# Nanobody mutations against a bacterial MoaD/ThiS family protein

The surface that the nanobody covered on this bacterial MoaD/ThiS family protein consisted mostly of loops, together with the N-terminal segment and parts of two helices. It mixed exposed backbone with charged, polar and hydrophobic side chains.

Target sequence: MTALNTSNQPTINLNLYATLSTYRPRNPSHYPIQSGMTLGELVEQLLIPSSTAVTVFVNGKTVAMDSQLRGNEEVKIFPLMGGG

Starting nanobody (VHH): QVQLAESGGGLVQPGGSLRLSCSASGGSFPPAVMGWYRQAPGKQRELVASISRRSGSNTNYADSVKGRFTISRDNVEKRVYLEMNNLKPEDTAVYYCNALAREDRYWGQGTQVTVSS

Backbone model:
Amino acid sequence: MTALNTSNQPTINLNLYATLSTYRPRNPSHYPIQSGMTLGELVEQLLIPSSTAVTVFVNGKTVAMDSQLRGNEEVKIFPLMGGG
Amino acid sequence: QVQLAESGGGLVQPGGSLRLSCSASGGSFPPAVMGWYRQAPGKQRELVASISRRSGSNTNYADSVKGRFTISRDNVEKRVYLEMNNLKPEDTAVYYCNALAREDRYWGQGTQVTVSS
Repeated sequence: MTALNTSNQPTINLNLYATLSTYRPRNPSHYPIQSGMTLGELVEQLLIPSSTAVTVFVNGKTVAMDSQLRGNEEVKIFPLMGGG
Repeated sequence: QVQLAESGGGLVQPGGSLRLSCSASGGSFPPAVMGWYRQAPGKQRELVASISRRSGSNTNYADSVKGRFTISRDNVEKRVYLEMNNLKPEDTAVYYCNALAREDRYWGQGTQVTVSS
């Protein structure tokens, strides 16, 4: 059953930085998503608490949390650290 | 670890309605994305609809079902529903519940929907 969907299973290259590294999944370089999934949904899927502010880059550009993923994106997530 | 169980399939006449239900068990939290795929004979499994755990903000529908199908979810009970209206013979397929959890994608066994007179 699972083997039948190899070509239809979108993934992303996921990188979590700084304190977010504690949320890193088992296979981040081919992390499963649903086509049309938003960045907000991705953050939720990773179990990053809603109280944790983050900045997300997709293919090198900052994106809004309602932006959608299609598969094969490079996604980098950083904690939003105030006062640096 | 997540187990999915579908119900609500059956035989219906063109123009009729059905409501599919799927329950998720075995996980600690509601899955991030739940949804429905379908597979007609001789065709690849295709997305029908999906919905995020954050209620109401992100639904996704195949173009062929927009305006006729409605997905919803109950995060407390870990259920997802597909209300199918104005059914057409082209909607005949096995419908599979799907959940996308932290690292894994889970599938149910499927429920048959047949639209025929």

All structures and binding effects described here were computed, not measured, and may be mistaken. In each round a script mutated the template, meaning the best design up to that point, and the variant was compared with it. Mutations were always in the binder.

## Round 1

S52→G and R54→H in CDR2, with E103→R in CDR3, were predicted to weaken binding. They removed a hydroxyl, replaced a long cation with a ring and reversed a charge. Neither the starting design nor the variant could be placed reliably on the target, so contacts offered no explanation.

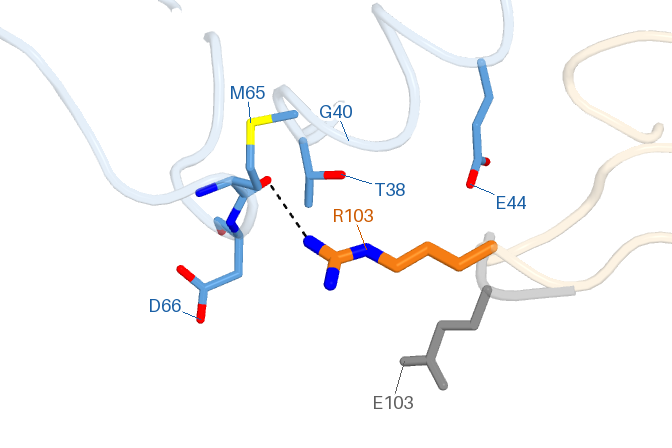
E103→R near target T38, E44 and D66, with the old binder laid onto the new pose (old side chain gray, new one orange, target residues blue). The close-ups each come from a single predicted structure, whose polar contacts are dashed; only those that persist from model to model count as bonds in the text.

## Round 2

Combining S52→G with R102→S and E103→Y in CDR3 gave a poorer predicted binder. Two charged loop residues became neutral, but there was still no dependable binding mode to interpret. The starting design remained the template.

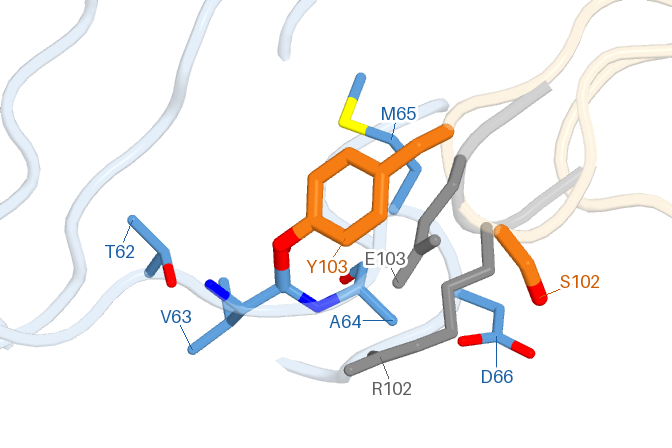
E103→Y and R102→S near target T62 to D66, with the old binder laid onto the new pose.

## Round 3

S55→R in CDR2, with E103→R and R105→Q in CDR3, was predicted to strengthen binding greatly. A defined interface appeared. Binder R103 formed a backbone-to-backbone hydrogen bond with target R26, despite their like charges lying close together. Binder Q105 hydrogen-bonded to target Q9 and rested against P32, while binder R55 found no lasting partner.

The contacts pointed to CDR3, although no mutation was isolated, and E103→R had also been part of the poorer variant in round 1. All three mutations entered the template.

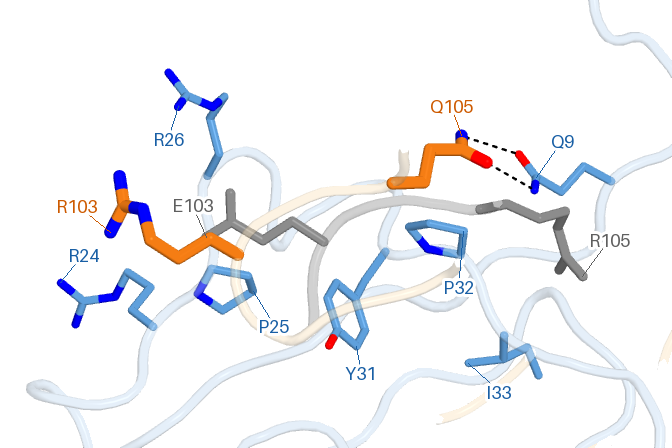
E103→R and R105→Q with target Q9, R26 and P32.

## Round 4

F29→Y in CDR1 and S57→G in CDR2 left predicted binding about the same. Either ring at binder position 29 lay against target L47, suggesting that the added hydroxyl was tolerated. Neither residue at binder position 57 touched the target consistently. The template was kept.

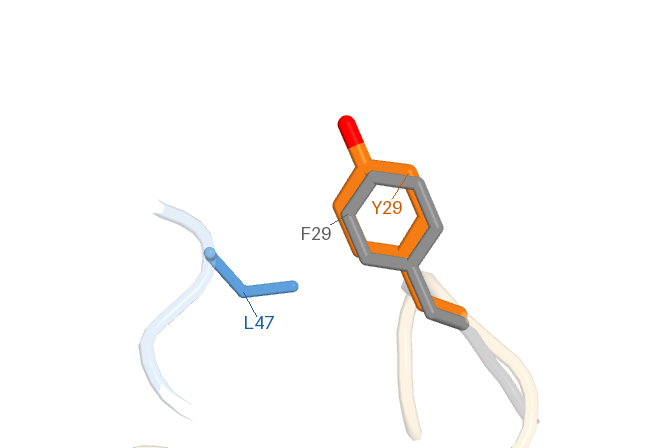
F29→Y beside target L47.

## Round 5

A101→P and D104→G, both in CDR3, were expected to hurt badly. Binder A101 had made a backbone hydrogen bond to target Y31, and binder D104 a salt bridge with target R26. The variant had no reliable placement. Proline restricts the backbone and lacks an amide hydrogen, while glycine offers no charge to pair with arginine, so either could have been responsible.

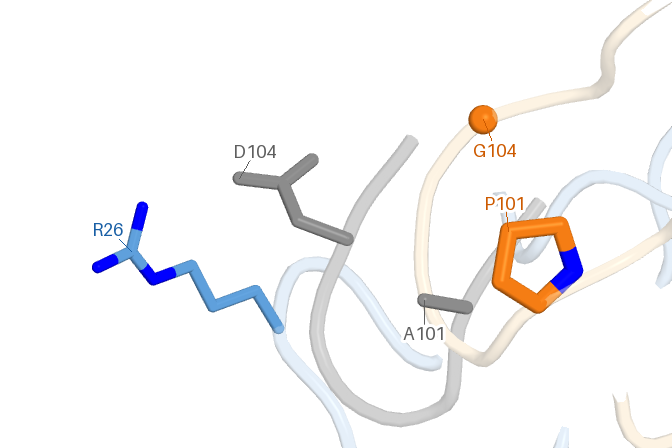
A101→P and D104→G with target R26.

## Round 6

R53→H in CDR2 and L100→E in CDR3 made a far poorer predicted binder. Binder R53 had formed a salt bridge with target E44, and binder L100 had nestled against target P32 and I33. Afterwards the binding mode was uncertain. A shorter, mostly neutral histidine probably could not keep the ion pair, and glutamate would have put a charge against a nonpolar patch.

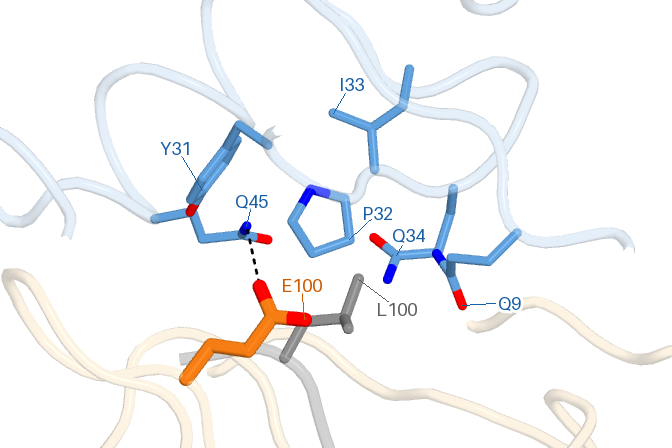
L100→E among target Y31, P32, I33 and Q45.

## Round 7

F29→Y, R54→H and R102→A, one in each CDR, were expected to help. Binder Y29 kept the contact with target L47. Binder position 54 moved from touching target E41 to lying against E44 and hydrogen-bonding to it. Binder A102 gave up arginine's bond to the target Y23 backbone but retained its backbone bond to Y31 and its contacts with L46 and L47.

Elsewhere, binder R55 gained a salt bridge with target E41, and binder R45 and R103 gained hydrogen bonds to target S7 and T22, respectively. The bond from binder A101 to target Y31 disappeared, as did the close approach of like charges at target R26. Less positive charge in CDR3 may have helped the loop settle. The variant became the template.

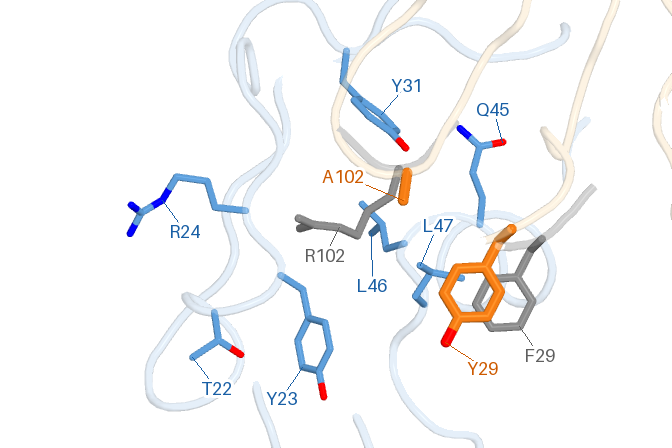
R102→A and F29→Y with target Y23, Y31, L46 and L47.

## Round 8

Y29→E in CDR1 and R103→Y in CDR3 were predicted to weaken binding sharply. Binder Y29 had covered target L47, while binder R103 had hydrogen-bonded to the backbone of target T22, Y23 and R26. No trustworthy complex emerged for the variant. Glutamate probably suited the leucine poorly, and tyrosine could hardly replace arginine's several hydrogen-bond donors.

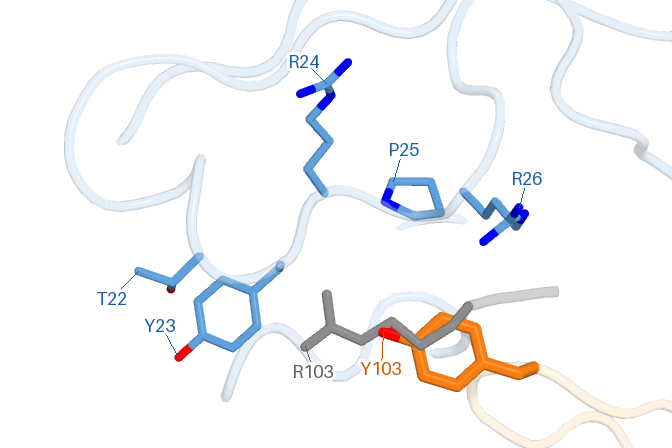
R103→Y beside target T22 to R26.

## Round 9

With Y29→Q in CDR1 and Q105→R in CDR3, the nanobody was a much poorer predicted binder. The first mutation removed the ring that met target L47. The second replaced the amide lying between target Q9 and P32 with the original, longer arginine. The variant could not be positioned with confidence, and either lost packing or the extra bulk and charge might explain that.

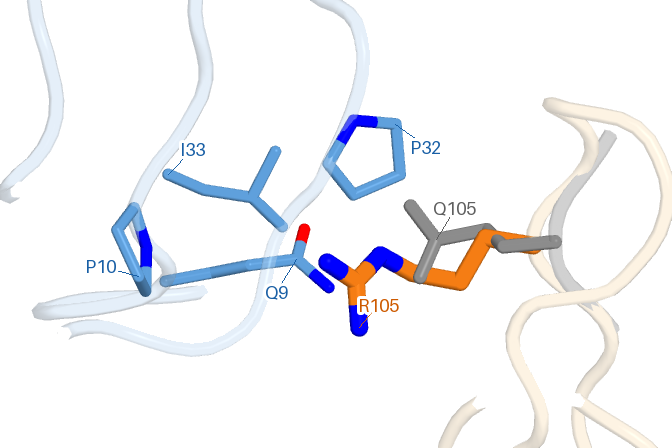
Q105→R near target Q9, P10, P32 and I33, with the variant laid onto the earlier design's pose.

## Round 10

H54→R, R55→S and R103→E restored three starting residues and were expected to hurt greatly. Binder R54 formed a salt bridge with target E41 in place of histidine's contacts with E44, while binder S55 lost the E41 bridge that arginine had made. Binder E103 kept the backbone pairing with target R26 but lost hold of T22 and Y23. Framework contacts with target T6 and S7 also went.

The backbone pairing thus survived a charge reversal, whereas the neighboring contacts appeared to depend on arginine.

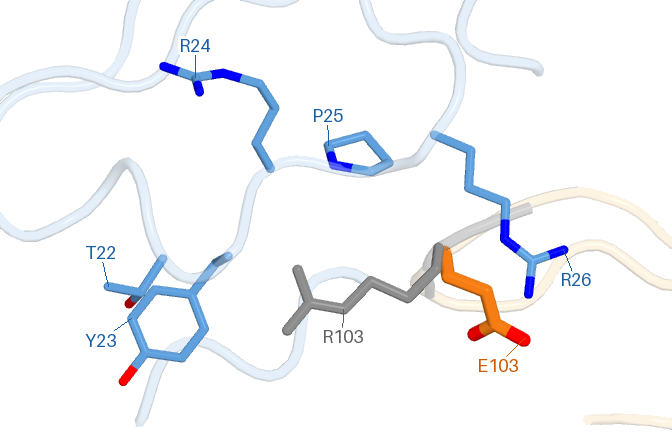
R103→E with target T22, Y23 and R26.

## Round 11

I51→T in CDR2 and D104→E in CDR3 were predicted to weaken binding by a large margin. Binder position 51 only grazed target Q34 in either form. Binder E104 scarcely met target R26, where aspartate had made a salt bridge. The nanobody also shifted, losing contacts made with target L47, Q45 and S7. Since the charge was unchanged, side-chain length may have mattered, though I51→T could also have disturbed the binder's own packing.

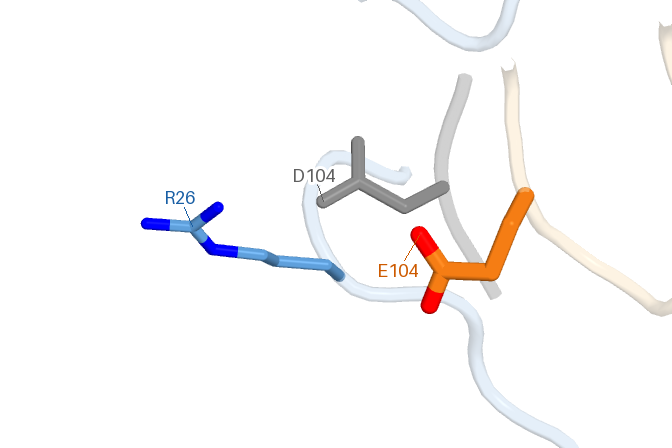
D104→E beside target R26.

## Round 12

S50→H in CDR2, with A102→F and D104→S in CDR3, produced a far poorer predicted binder. In the template, binder S50 hydrogen-bonded to target Q34, binder A102 sat against target L46 and L47, and binder D104 paired with target R26. The variant had no well-defined placement. Losing the acid was a plausible cause, and the two new rings may have fitted poorly, although position 102 had earlier accommodated a long, flexible arginine.

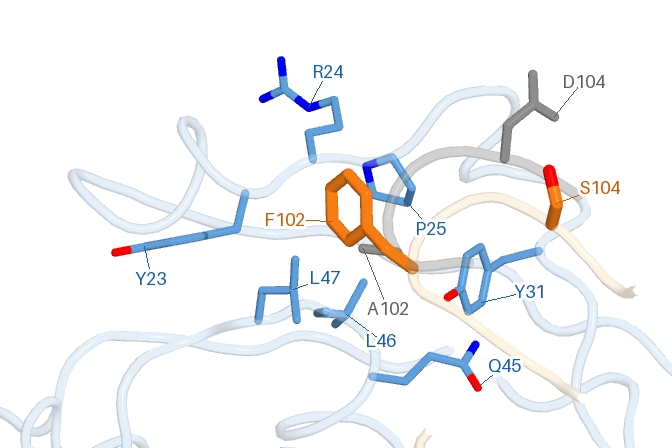
A102→F and D104→S with target Y23, Y31, L46 and L47.

## Round 13

H54→R in CDR2, with L100→Y and R103→W in CDR3, was expected to hurt severely. The replaced residues had engaged target E44, the P32 and I33 patch, and the backbone around Y23, respectively. No credible arrangement was found for the variant. Tyrosine may have been too broad for leucine's place, and tryptophan probably could not reproduce arginine's hydrogen bonds.

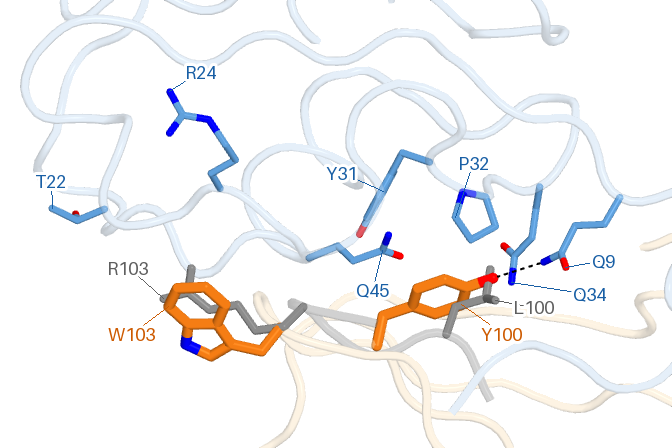
R103→W and L100→Y with target T22, R24, Y31 and P32.

## Round 14

H54→F in CDR2 and A102→P in CDR3 gave a better predicted binder. Binder F54 lost histidine's hydrogen bond but lay across both target E41 and E44, plausibly against their methylene groups. Binder P102 kept the backbone bond to target Y31 and the contact with L47, though not with L46.

Nearby, the backbones of binder L100 and A101 gained hydrogen bonds to target Q45, which binder A32 no longer touched. Binder R103 met target P25 and lost its bonds to T22 and Y23. Proline may have stiffened CDR3 in a suitable shape, but its effect was not separated from phenylalanine's. Both were carried forward.

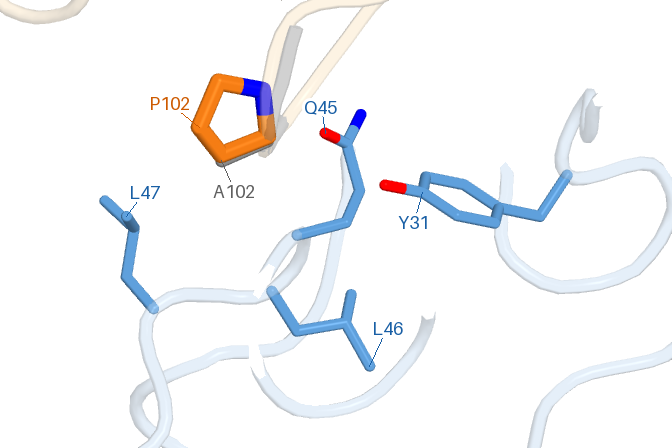
A102→P with target Y31, Q45, L46 and L47.

## Round 15

V33→L in CDR1, with S50→A and F54→W in CDR2, was predicted to weaken binding greatly. Yet binder L33 reached target I33 as well as Q34, and binder A50 still bonded to Q34 through backbone. Binder W54 spread over target M37, E41, E44 and Q45, hydrogen-bonding to E44.

Elsewhere, binder L100 traded target I33 for Q45, and hydrogen bonds to target N8 and L46 disappeared. The larger side chains may have displaced other parts of the interface, but the contacts did not clearly explain so large a drop.

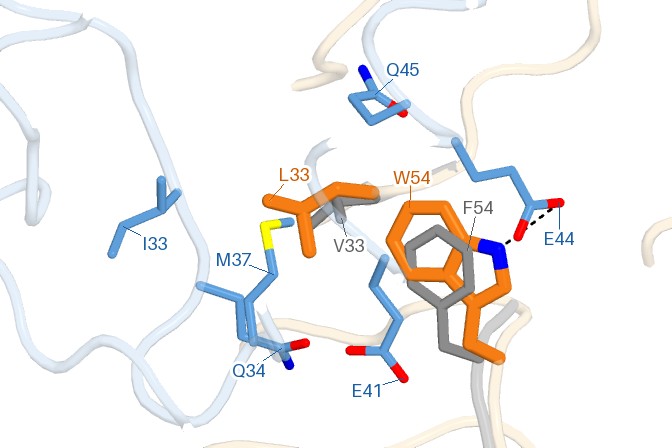
F54→W and V33→L with target I33, Q34, M37, E41 and E44.

## Round 16

S52→Y and R55→K in CDR2, with D104→Y in CDR3, made a much poorer predicted binder. Binder S52 had hydrogen-bonded to target Q34, binder R55 had held target E41 and the G36 backbone, and binder D104 had paired with target R26. The variant's position was unresolved. Lysine preserved a positive charge, but the tyrosines may have crowded both sites, and one removed the acid.

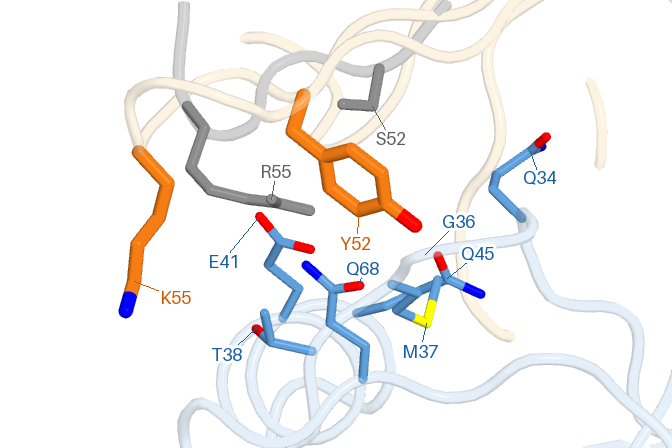
R55→K and S52→Y with target Q34, G36 and E41.

## Round 17

F54→A and R55→W, neighbors in CDR2, were expected to hurt. Binder A54 made no consistent contact where phenylalanine had covered target E41 and E44. Binder W55 touched target M37, E41 and Q45 and hydrogen-bonded to E44, but lacked arginine's salt bridge and its bond to target G36. Moving the aromatic group along by one position apparently did not compensate, and the template stood.

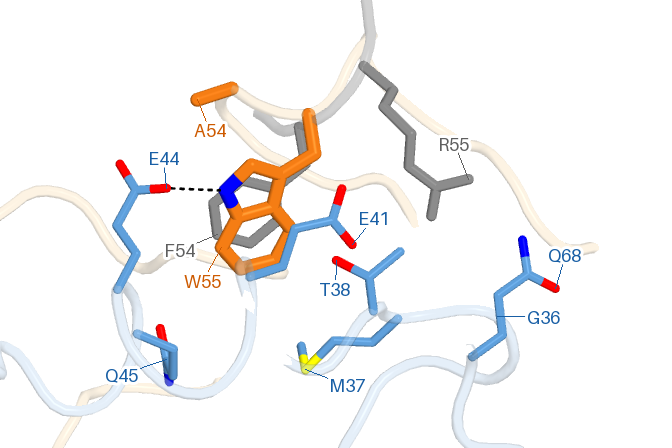
R55→W and F54→A with target G36, M37, E41, E44 and Q45.

## The final design

The best design came from round 14 and was a far better predicted binder than the start. Its net mutations were F29→Y, R54→F, S55→R, R102→P, E103→R and R105→Q, and its interface was modelled with confidence.

Final nanobody: QVQLAESGGGLVQPGGSLRLSCSASGGSYPPAVMGWYRQAPGKQRELVASISRFRGSNTNYADSVKGRFTISRDNVEKRVYLEMNNLKPEDTAVYYCNALAPRDQYWGQGTQVTVSS

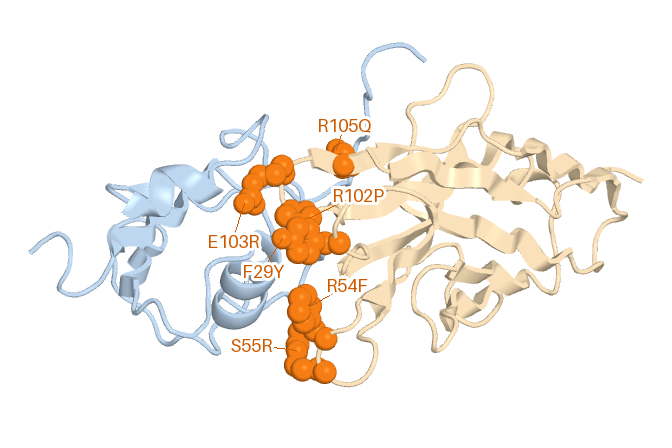
The whole final complex, with the target pale blue, the binder pale orange and side chains that differ from the start as orange spheres.

## What the predictions favored

In CDR3, the predictions favored leucine at 100 against target P32 and I33, and a compact proline or alanine at 102 beside target L47. They favored arginine at 103 along the target stretch from Y23 to R26, aspartate at 104 for the R26 salt bridge, and neutral glutamine at 105 by target Q9. The backbone of binder positions 100 to 102 added bonds to target Q45 and Y31.

In the other loops, they favored an aromatic ring at 29 over target L47, and small residues around target Q34: valine at 33 and serines at 50 and 52. Target E41 and E44 were best matched by phenylalanine at 54 with arginine at 55. Binder framework residues Y37, Q44, R45, L47 and W107 covered the target's N-terminal segment but were never varied.

Because every round combined mutations, these preferences were inferences. The predictions argued against polar replacements for the ring at 29, charge or a ring at 100, rings at 103, and extra bulk around target Q34. Every variant that replaced binder D104, even with glutamate, was a far poorer predicted binder.